# Tuning a minibinder against a Staphylococcus putative head-tail adaptor

The target is a putative head-tail adaptor from Staphylococcus.

Target sequence: MFLEEFPHTITVERKAVTVDHTAYPPKEVTKISSEMMKAFMDTPTTSQLADFKAIGVELSSMLFVPYGADIRRTDIIIYDDVKYKLNGDLEDQGRQHEIYRVPLIRA

Starting binder sequence: SESKQERAARILVEAAKILREYPRDSPEAKEWRERAKRAIRTLLADPKFREKVKIRGEQILEVLEGGEDRRAAFLLAIMLKKVYKLLQQ

Computed backbone of the complex, before any changes:
């Protein structure tokens, strides 16, 4: 079977604070790291956004990733050169241990 | 010879490809949504398959009814992985 489950690639950008022990006194250092992973990015079309906005509803992008994916609440998601923040917690959709679902909002 | 469940799985593979590629209002998308629904119901009618895919199958039926074809194709790919494992037993 040749169906690709997660056809998109996202970048997960993470801020980490470490301590530089070569400094006196020891100094906190912020590092930004990134990691790519496969995902399904379900983004509303321009038409859908306009239609729903007309009735006062703001649609958001929905991100699907493999179950167990290492994504943290404060991570930044980058897809197609657009940055997103998580707009909720990762949900084990259907409690099947197959996929996480999480709403996104543009950063 | 091909069982009903094997045929249903084959239909669902094709449906996932079609629903991923065609516009929601296209004749192809409309036809293959209906074919997908029938194939899912065939799988859910079999106790062996229903035990493994009931939750996902019912979810996909709802998503198809709402016309969210790309999401349906995504969920079909997830479900079909389990369906093909069952067909190999």
């Amino acid at each position: 079977m040749f169906l690709e489950e997660f056809p998109h690639t996202i970048t997960v950008e993470r801020k980490a604070v470490t301590v530089d022990h070569t400094a006196y006194p020891p100094k906190e250092v912020t590092k930004i790291s990134s990691e790519m992973m496969k995902a399904f990015m379900d983004t509303p079309t321009t038409s859908q956004l306009a239609d729903f906005k007309a009735i006062g509803v703001e649609l958001s992008s929905m991100l699907f990733v493999p179950y167990g994916a290492d994504i943290r609440r404060t991570d930044i998601i980058i897809y197609d050169d657009v940055k997103y923040k998580l707009n909720g917690d990762l949900e084990d959709q259907g409690r099947q241990h197959e996929i996480y679902r999480v709403p996104l909002i543009r950063a | 010879s091909e069982s009903k469940q094997e045929r249903a799985a084959r239909i669902l593979v094709e449906a996932a490809k079609i629903l991923r590629e065609y516009p929601r209002d296209s004749p192809e998308a409309k036809e293959w949504r209906e074919r997908a629904k029938r194939a899912i119901r065939t799988l859910l009618a079999d106790p062996k398959f229903r035990e493994k895919v009931k939750i996902r199958g019912e979810q996909i039926l709802e998503v198809l009814e709402g016309g969210e074809d790309r999401r349906a194709a995504f969920l079909l790919a997830i479900m079909l992985k389990k369906v093909y494992k069952l067909l190999q037993q």

All structures and outcomes here are computed predictions, and none has been checked by experiment.

## Round 1: Ile55 to Tyr

Mutating Ile55 to Tyr in the binder's helix 3 gives a design that ranks better than the start. Isoleucine touches only the target's Gln96, whereas tyrosine lies along Gln93, Gly94 and Gln96 of that loop and hydrogen bonds to the Gly94 backbone. Binder Gln59 and Lys82 also gain hydrogen bonds to target Gln93 and Gln96, respectively. A flat ring plausibly suits the backbone left exposed around a glycine. This design becomes the baseline.

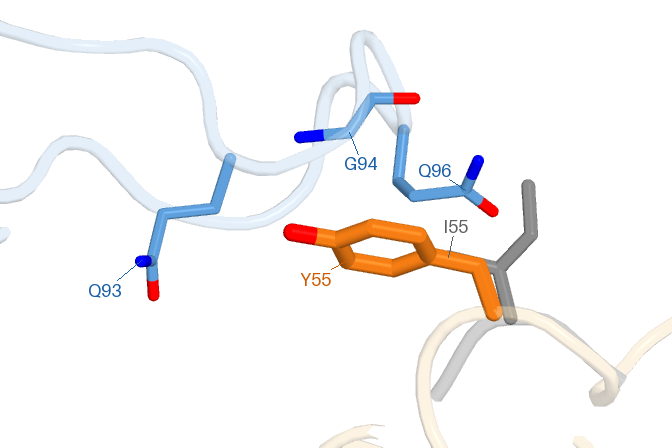
Ile55 to Tyr, with the old side chain in gray, the new one in orange and target Gln93, Gly94 and Gln96 in blue. Dashes in these pictures mark polar contacts in a single prediction; a bond that most other predictions lack is treated as absent in the text.

## Round 2: Lys82 to Leu

With Lys82 to Leu in helix 4, the binder is predicted to bind far worse than the baseline. Lysine forms a salt bridge with target Glu98 and a hydrogen bond with Gln96. Leucine can form neither and finds no lasting contact, which suggests that this spot needs polar pairing. Lys82 stays.

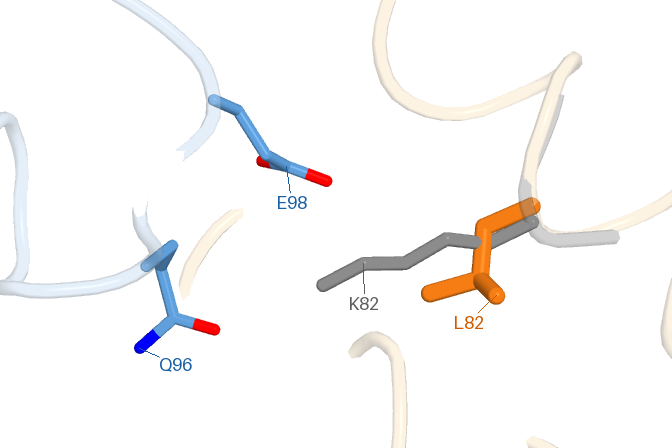
Lys82 to Leu beside target Gln96 and Glu98.

## Round 3: Arg56 to Leu

Arg56 to Leu, in helix 3, is far inferior by the score and is dropped. Arginine pairs with target Glu98 and rests against Ile99, while leucine only grazes Glu98. Binder Ile78 also loses its hold on both residues, so the arginine may help seat the neighboring helix.

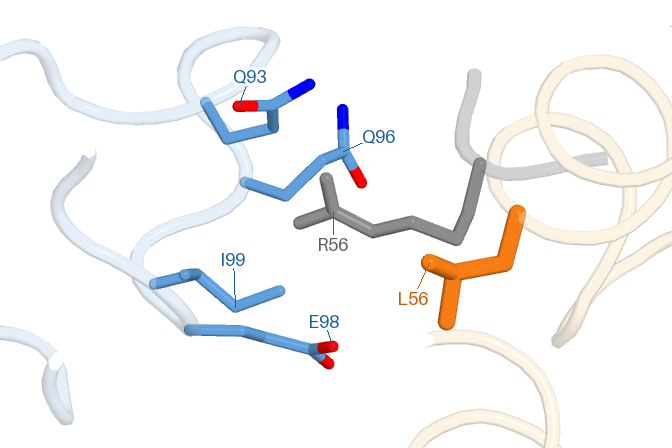
Arg56 to Leu with target Gln93, Gln96, Glu98 and Ile99.

## Round 4: Tyr55 to Arg, Glu68 to Ser, Arg71 to Lys, Ile78 to Leu

Together, Tyr55 to Arg, Glu68 to Ser, Arg71 to Lys and Ile78 to Leu rank far worse. Arg55 hardly reaches the target loop that tyrosine covers. Ser68, in a binder loop, removes a negative charge near target Asp42 but makes no stable contact. On helix 4, Lys71 keeps the salt bridge to Asp42 while trading target Phe64 for Phe40, and Leu78 loses target Phe6 and Glu98. The damage cannot be assigned to any single mutation, and none is kept.

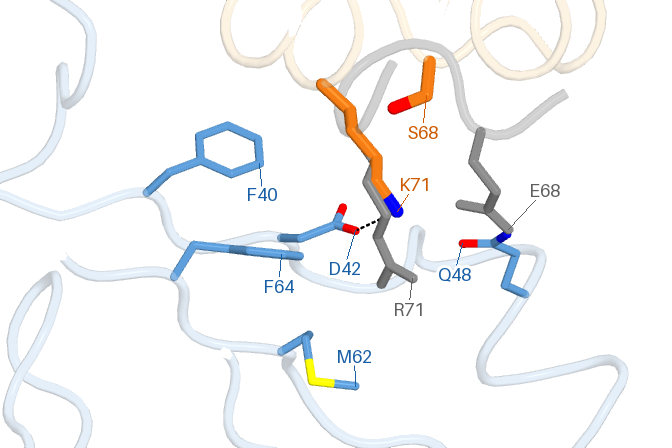
Arg71 to Lys and Glu68 to Ser with target Phe40, Asp42, Gln48, Met62 and Phe64.

## Round 5: Phe74 to Ile

Changing Phe74 to Ile in helix 4 ranks far worse. The phenylalanine sits in a largely hydrophobic patch formed by target Phe6, Phe40, Phe64 and Ile99, along with Glu5. With isoleucine, the binder cannot be placed reliably on the target. A shorter, branched side chain probably cannot replace a ring among these aromatics, and Phe74 is retained.

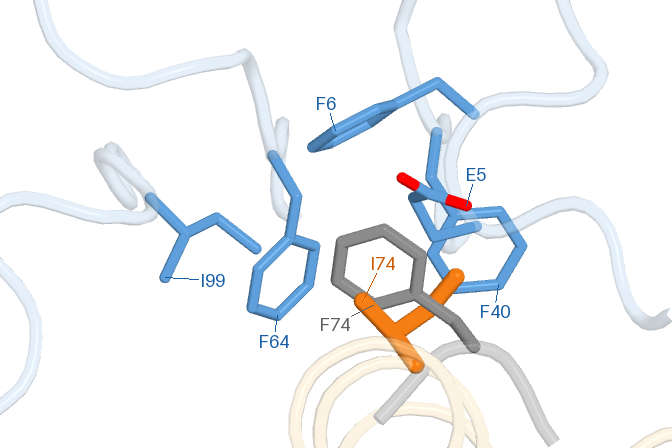
Phe74 to Ile among target Glu5, Phe6, Phe40, Phe64 and Ile99.

## Round 6: Tyr55 to Phe

Tyr55 to Phe ranks about level with the baseline. Phenylalanine still covers target Gln93, Gly94 and Gln96 but lacks the hydrogen bond to Gly94. Elsewhere, binder Arg20 gains one to the backbone of target Glu4. The tie suggests that the ring matters more than the hydroxyl in round 1. The baseline keeps Tyr55.

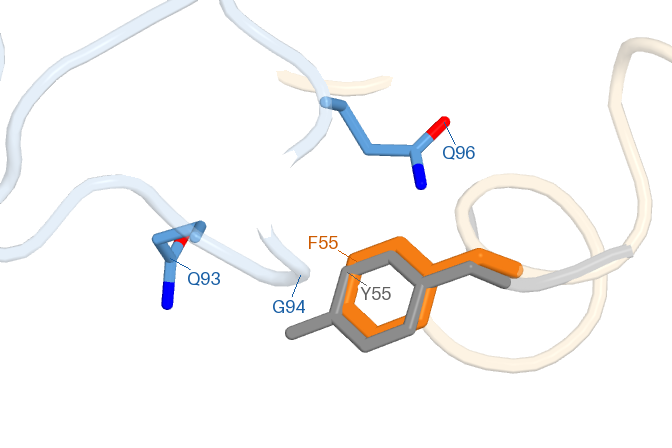
Tyr55 to Phe alongside target Gln93, Gly94 and Gln96.

## Round 7: Val13 to Ile

The helix 1 mutation Val13 to Ile leaves predicted binding about the same. Valine just brushes target Leu3, and the larger isoleucine leans on Met1. Contact with a chain end, which is often mobile, seems to add little, and Val13 remains.

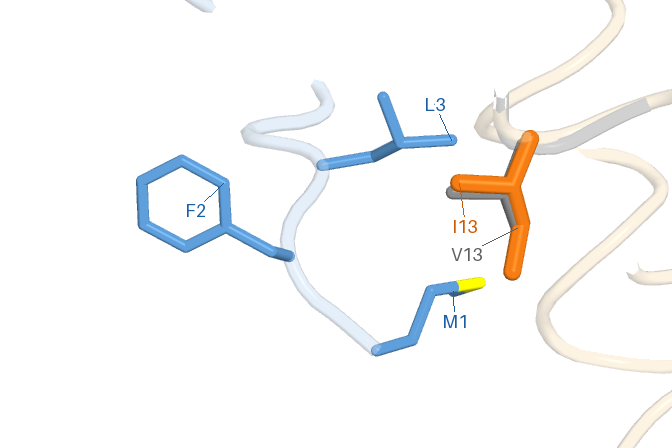
Val13 to Ile near target Met1, Phe2 and Leu3.

## Round 8: Tyr55 to Gln, Phe74 to Tyr, Ala77 to Lys, Lys81 to Tyr

The combination of Tyr55 to Gln, Phe74 to Tyr, Ala77 to Lys and Lys81 to Tyr is far inferior by the score and is discarded. In the baseline, Ala77 on helix 4 nestles against target Leu3 and Glu5, and binder Lys81 skims Glu5. The variant has no dependable binding geometry, so its contacts are unknown. Losing the ring at 55, burying a hydroxyl at 74 or adding a charge at 77 could each contribute.

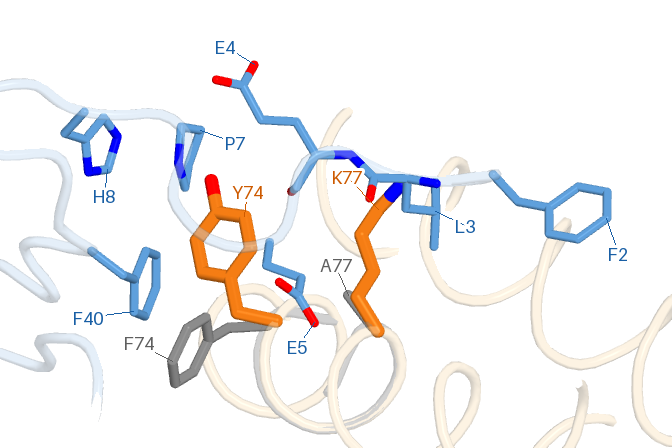
Phe74 to Tyr and Ala77 to Lys, laid onto the baseline's pose, with target residues including Leu3, Glu5 and Phe40.

## Round 9: Ile78 to Arg

Ile78 to Arg is predicted to bind far worse. Isoleucine fits between target Glu5, Phe6, Glu98 and Ile99, while the arginine variant yields no trustworthy complex. The glutamates might look inviting for a positive charge, but the likelier need is a compact hydrophobic group against Ile99. The mutation is not kept.

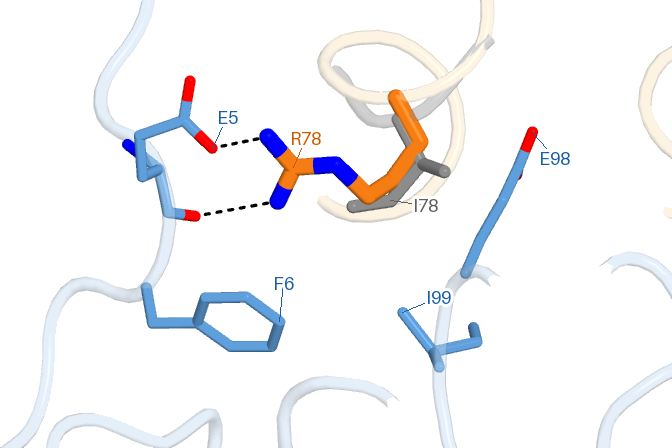
Ile78 to Arg amid target Glu5, Phe6, Glu98 and Ile99.

## Round 10: Tyr55 to Met, Gln59 to Met, Arg70 to Lys, Phe74 to Ile

A design with Tyr55 to Met, Gln59 to Met, Arg70 to Lys and Phe74 to Ile ranks far worse, leaving the baseline as it is. The methionines replace side chains that hydrogen bond to target Gly94 and Gln93, while Arg70 only grazes target Phe40. No convincing pose emerges. Phe74 to Ile does the same by itself, so this says little about the other mutations.

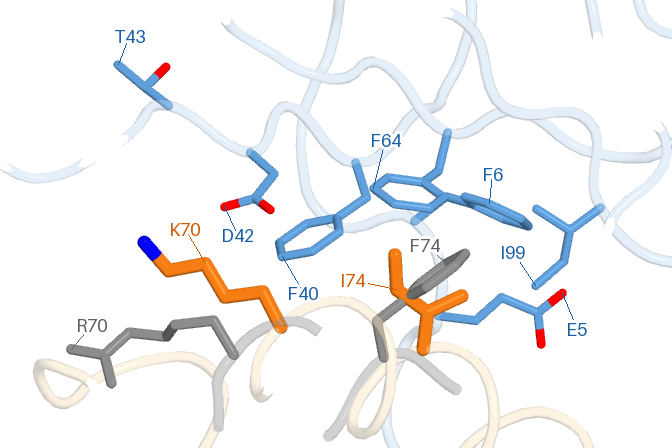
Phe74 to Ile and Arg70 to Lys with target residues including Phe6, Phe40, Asp42 and Phe64.

## Round 11: Gln59 to Met, Arg71 to Leu, Phe74 to Leu, Leu75 to Ile

Combining Gln59 to Met, Arg71 to Leu, Phe74 to Leu and Leu75 to Ile makes predicted binding far worse. The binder gives up the groups that pair with target Gln93 and Asp42, as well as the ring at 74. Leu75 has only a faint contact with target Ile99 to lose. The variant's placement is too uncertain to show which loss matters, and the set is rejected.

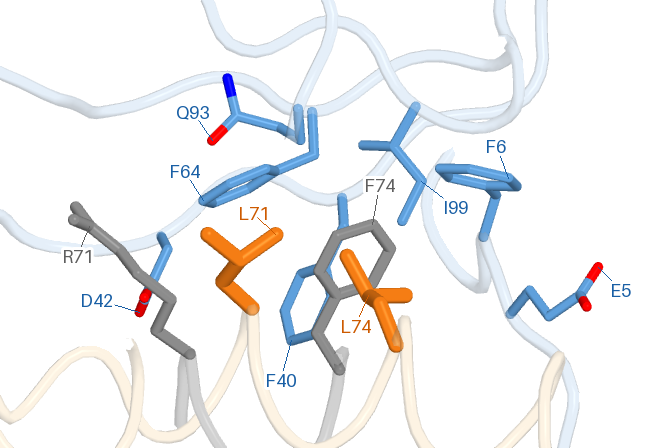
Phe74 to Leu and Arg71 to Leu with target residues including Phe40, Asp42, Phe64 and Ile99.

## Round 12: Arg71 to Tyr

Arg71 to Tyr is superior by the score. Arginine makes a salt bridge with target Asp42, but it also sits near the target's positive Arg101. Tyrosine gives up that bridge, stays against target Phe64 and hydrogen bonds to Gln93. Nearby, binder Arg56 takes over from Gln59 in bonding to Gln93, and binder Glu68 leaves target Asp42 for Thr45. Binder Arg20 also bonds to the target's Glu4 backbone.

A neutral ring with a polar tip may suit this mixed-charge surface better than a cation does. Tyr71 joins Tyr55 in the baseline.

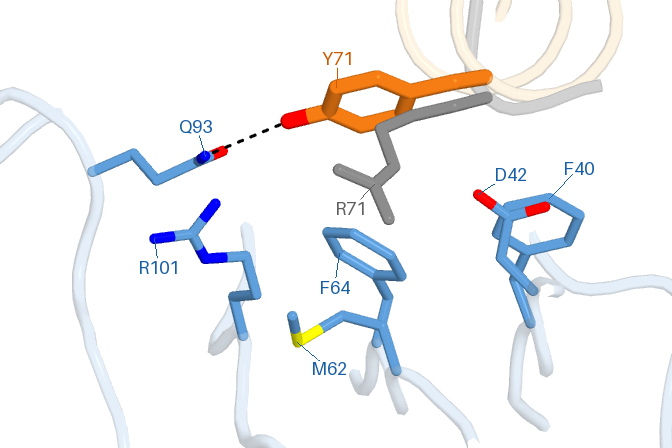
Arg71 to Tyr with target Phe40, Asp42, Met62, Phe64, Gln93 and Arg101.

## Round 13: Phe74 to Leu

On its own, Phe74 to Leu ranks far worse than the new baseline. As with isoleucine, the binder no longer settles reliably onto the target's phenylalanine cluster. Hydrophobicity alone appears insufficient without the ring's size and flat shape, so Phe74 stays.

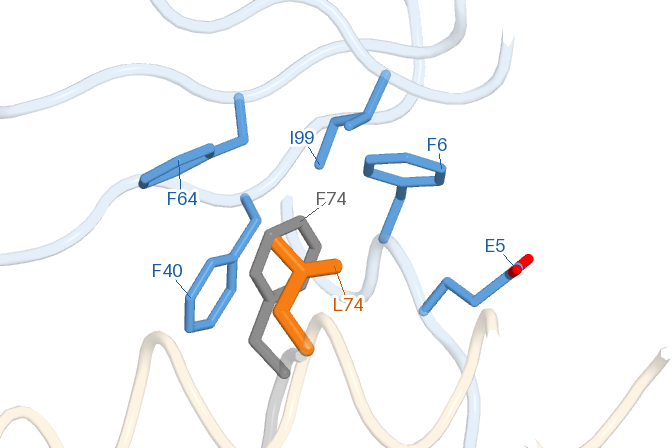
Phe74 to Leu among target Glu5, Phe6, Phe40, Phe64 and Ile99.

## Round 14: Tyr71 to His

Tyr71 to His is inferior by the score. Histidine still meets target Phe64 but loses the hydrogen bond to Gln93, perhaps because it is shorter. Binder Glu68 and Tyr84 also lose contact with target Thr45 and Met1, respectively. Tyr71 is retained.

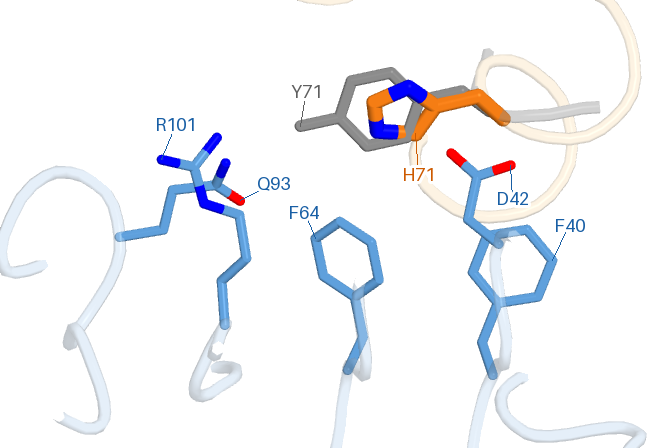
Tyr71 to His with target Phe40, Asp42, Phe64, Gln93 and Arg101.

## Round 15: Arg56 to His

After mutating Arg56 to His, the design is predicted to bind far worse. Arginine links target Gln93, Glu98 and Ile99. Histidine touches target Gln96 and offers Glu98 a hydrogen bond in place of the salt bridge. Being shorter and mostly neutral, it probably lacks both the reach and the charge, and it is not adopted.

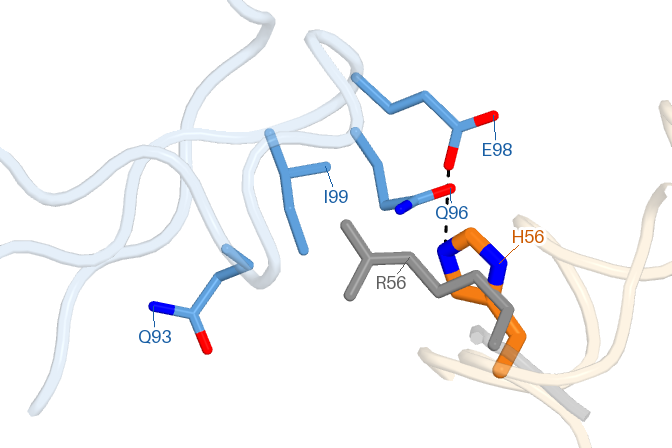
Arg56 to His beside target Gln93, Gln96, Glu98 and Ile99.

## Round 16: Arg70 to Lys

Arg70 to Lys, in helix 4, is about equal by the score. Arginine makes only glancing contact with target His8, Phe40, Met41 and Asp42, and lysine with Phe40 alone. The position looks peripheral, and the baseline keeps Arg70.

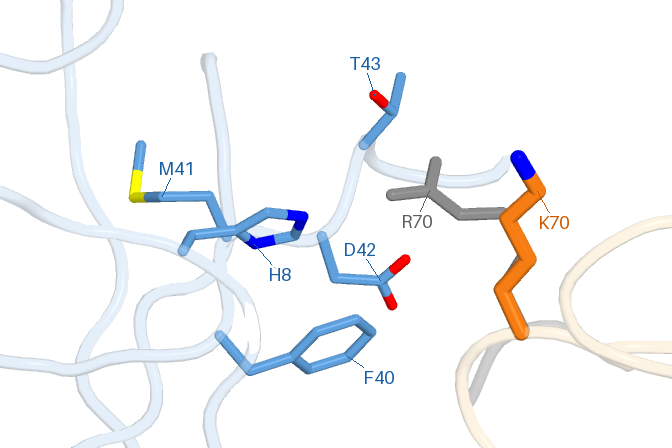
Arg70 to Lys near target His8, Phe40, Met41, Asp42 and Thr43.

## Round 17: Glu68 to Arg, Ala77 to Leu, Ile78 to Val, Tyr84 to Glu

Applied together, Glu68 to Arg, Ala77 to Leu, Ile78 to Val and Tyr84 to Glu rank better. Leu77 brings a larger hydrophobic side chain to target Leu3 and Glu5, while the smaller Val78 preserves the contacts with target Glu5, Glu98 and Ile99. Arg68 lets go of target Thr45, and Glu84 exchanges target Met1 for a light touch on Phe2. Binder Arg20 now reaches target Pro7, and binder Arg56 adds a hydrogen bond to the backbone of target Gln93.

Redistributing bulk between 77 and 78 may seat helix 4 more snugly, but no mutation is tested alone, so the credit belongs to the set. All four enter the baseline.

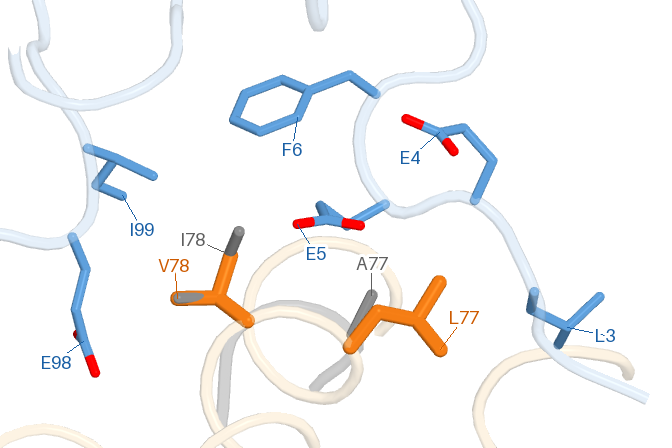
Ile78 to Val and Ala77 to Leu with target Leu3, Glu4, Glu5, Phe6, Glu98 and Ile99.

## Round 18: Arg56 to Lys

Arg56 to Lys ranks far worse. Lysine keeps the salt bridge to target Glu98 and a hydrogen bond to Gln93, but loses the Gln93 backbone bond and the contact with Ile99. Charge is apparently not enough: arginine's broad guanidinium group can serve several partners at once. Arg56 stays.

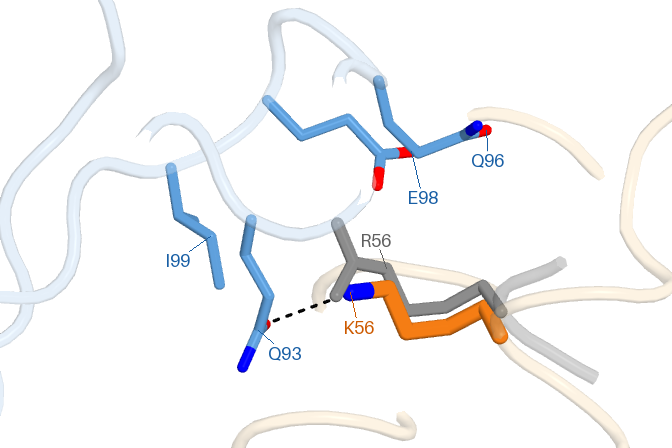
Arg56 to Lys beside target Gln93, Gln96, Glu98 and Ile99.

## Round 19: Val53 to Ile

With Val53 to Ile in helix 3, the design is predicted to bind about as well as the baseline. Neither side chain engages the target consistently, which fits the tie, and Val53 is kept.

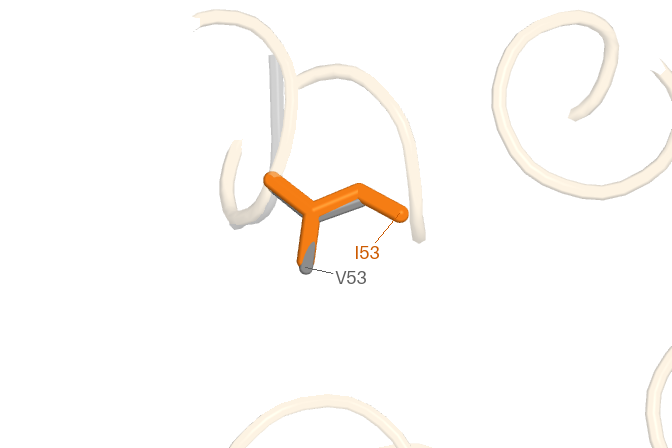
Val53 to Ile, with no target residue close enough to be drawn.

## The final design

The best design is the one from round 17, which ranks far better than the start and has a confidently predicted interface. It carries Ile55 to Tyr, Glu68 to Arg, Arg71 to Tyr, Ala77 to Leu, Ile78 to Val and Tyr84 to Glu.

Final binder sequence: SESKQERAARILVEAAKILREYPRDSPEAKEWRERAKRAIRTLLADPKFREKVKYRGEQILEVLEGGRDRYAAFLLLVMLKKVEKLLQQ

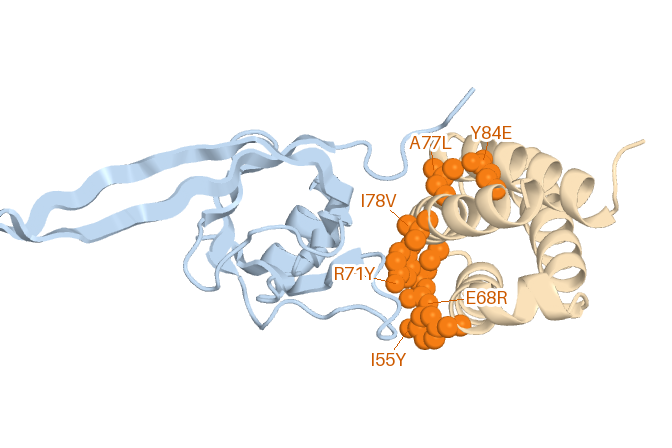
The whole final complex, with the target in pale blue, the binder in pale orange and the side chains that differ from the start as orange spheres.

## What this target wants from a binder

The predictions favor a hydrophobic center on helix 4, with binder Phe74 set against target Phe6, Phe40, Phe64 and Ile99. Beside it, position 78 suits a compact hydrophobic residue such as Val or Ile, and position 77 accommodates Ala or Leu against target Leu3 and Glu5. The advantage of Leu77 and Val78 is seen only within a combined change.

Around that center, the predictions favor rings and specific positive charges. On the binder, that means Tyr or Phe at 55 to cover the target loop around Gly94, and Tyr at 71 to span target Phe64 and Gln93. Binder Arg56 and Lys82 both pair with target Glu98, and the arginine also holds Gln93 and Ile99. In the final model, binder Lys17, Arg20 and Lys81 add contacts with the target's N-terminal stretch, though none is tested alone.

The changes to avoid, by these predictions, are Ile or Leu at 74, Arg at 78, Leu at 82, His at 71, and replacing Arg56, even with lysine. Conservative mutations at binder positions 13, 53 and 70 make little predicted difference.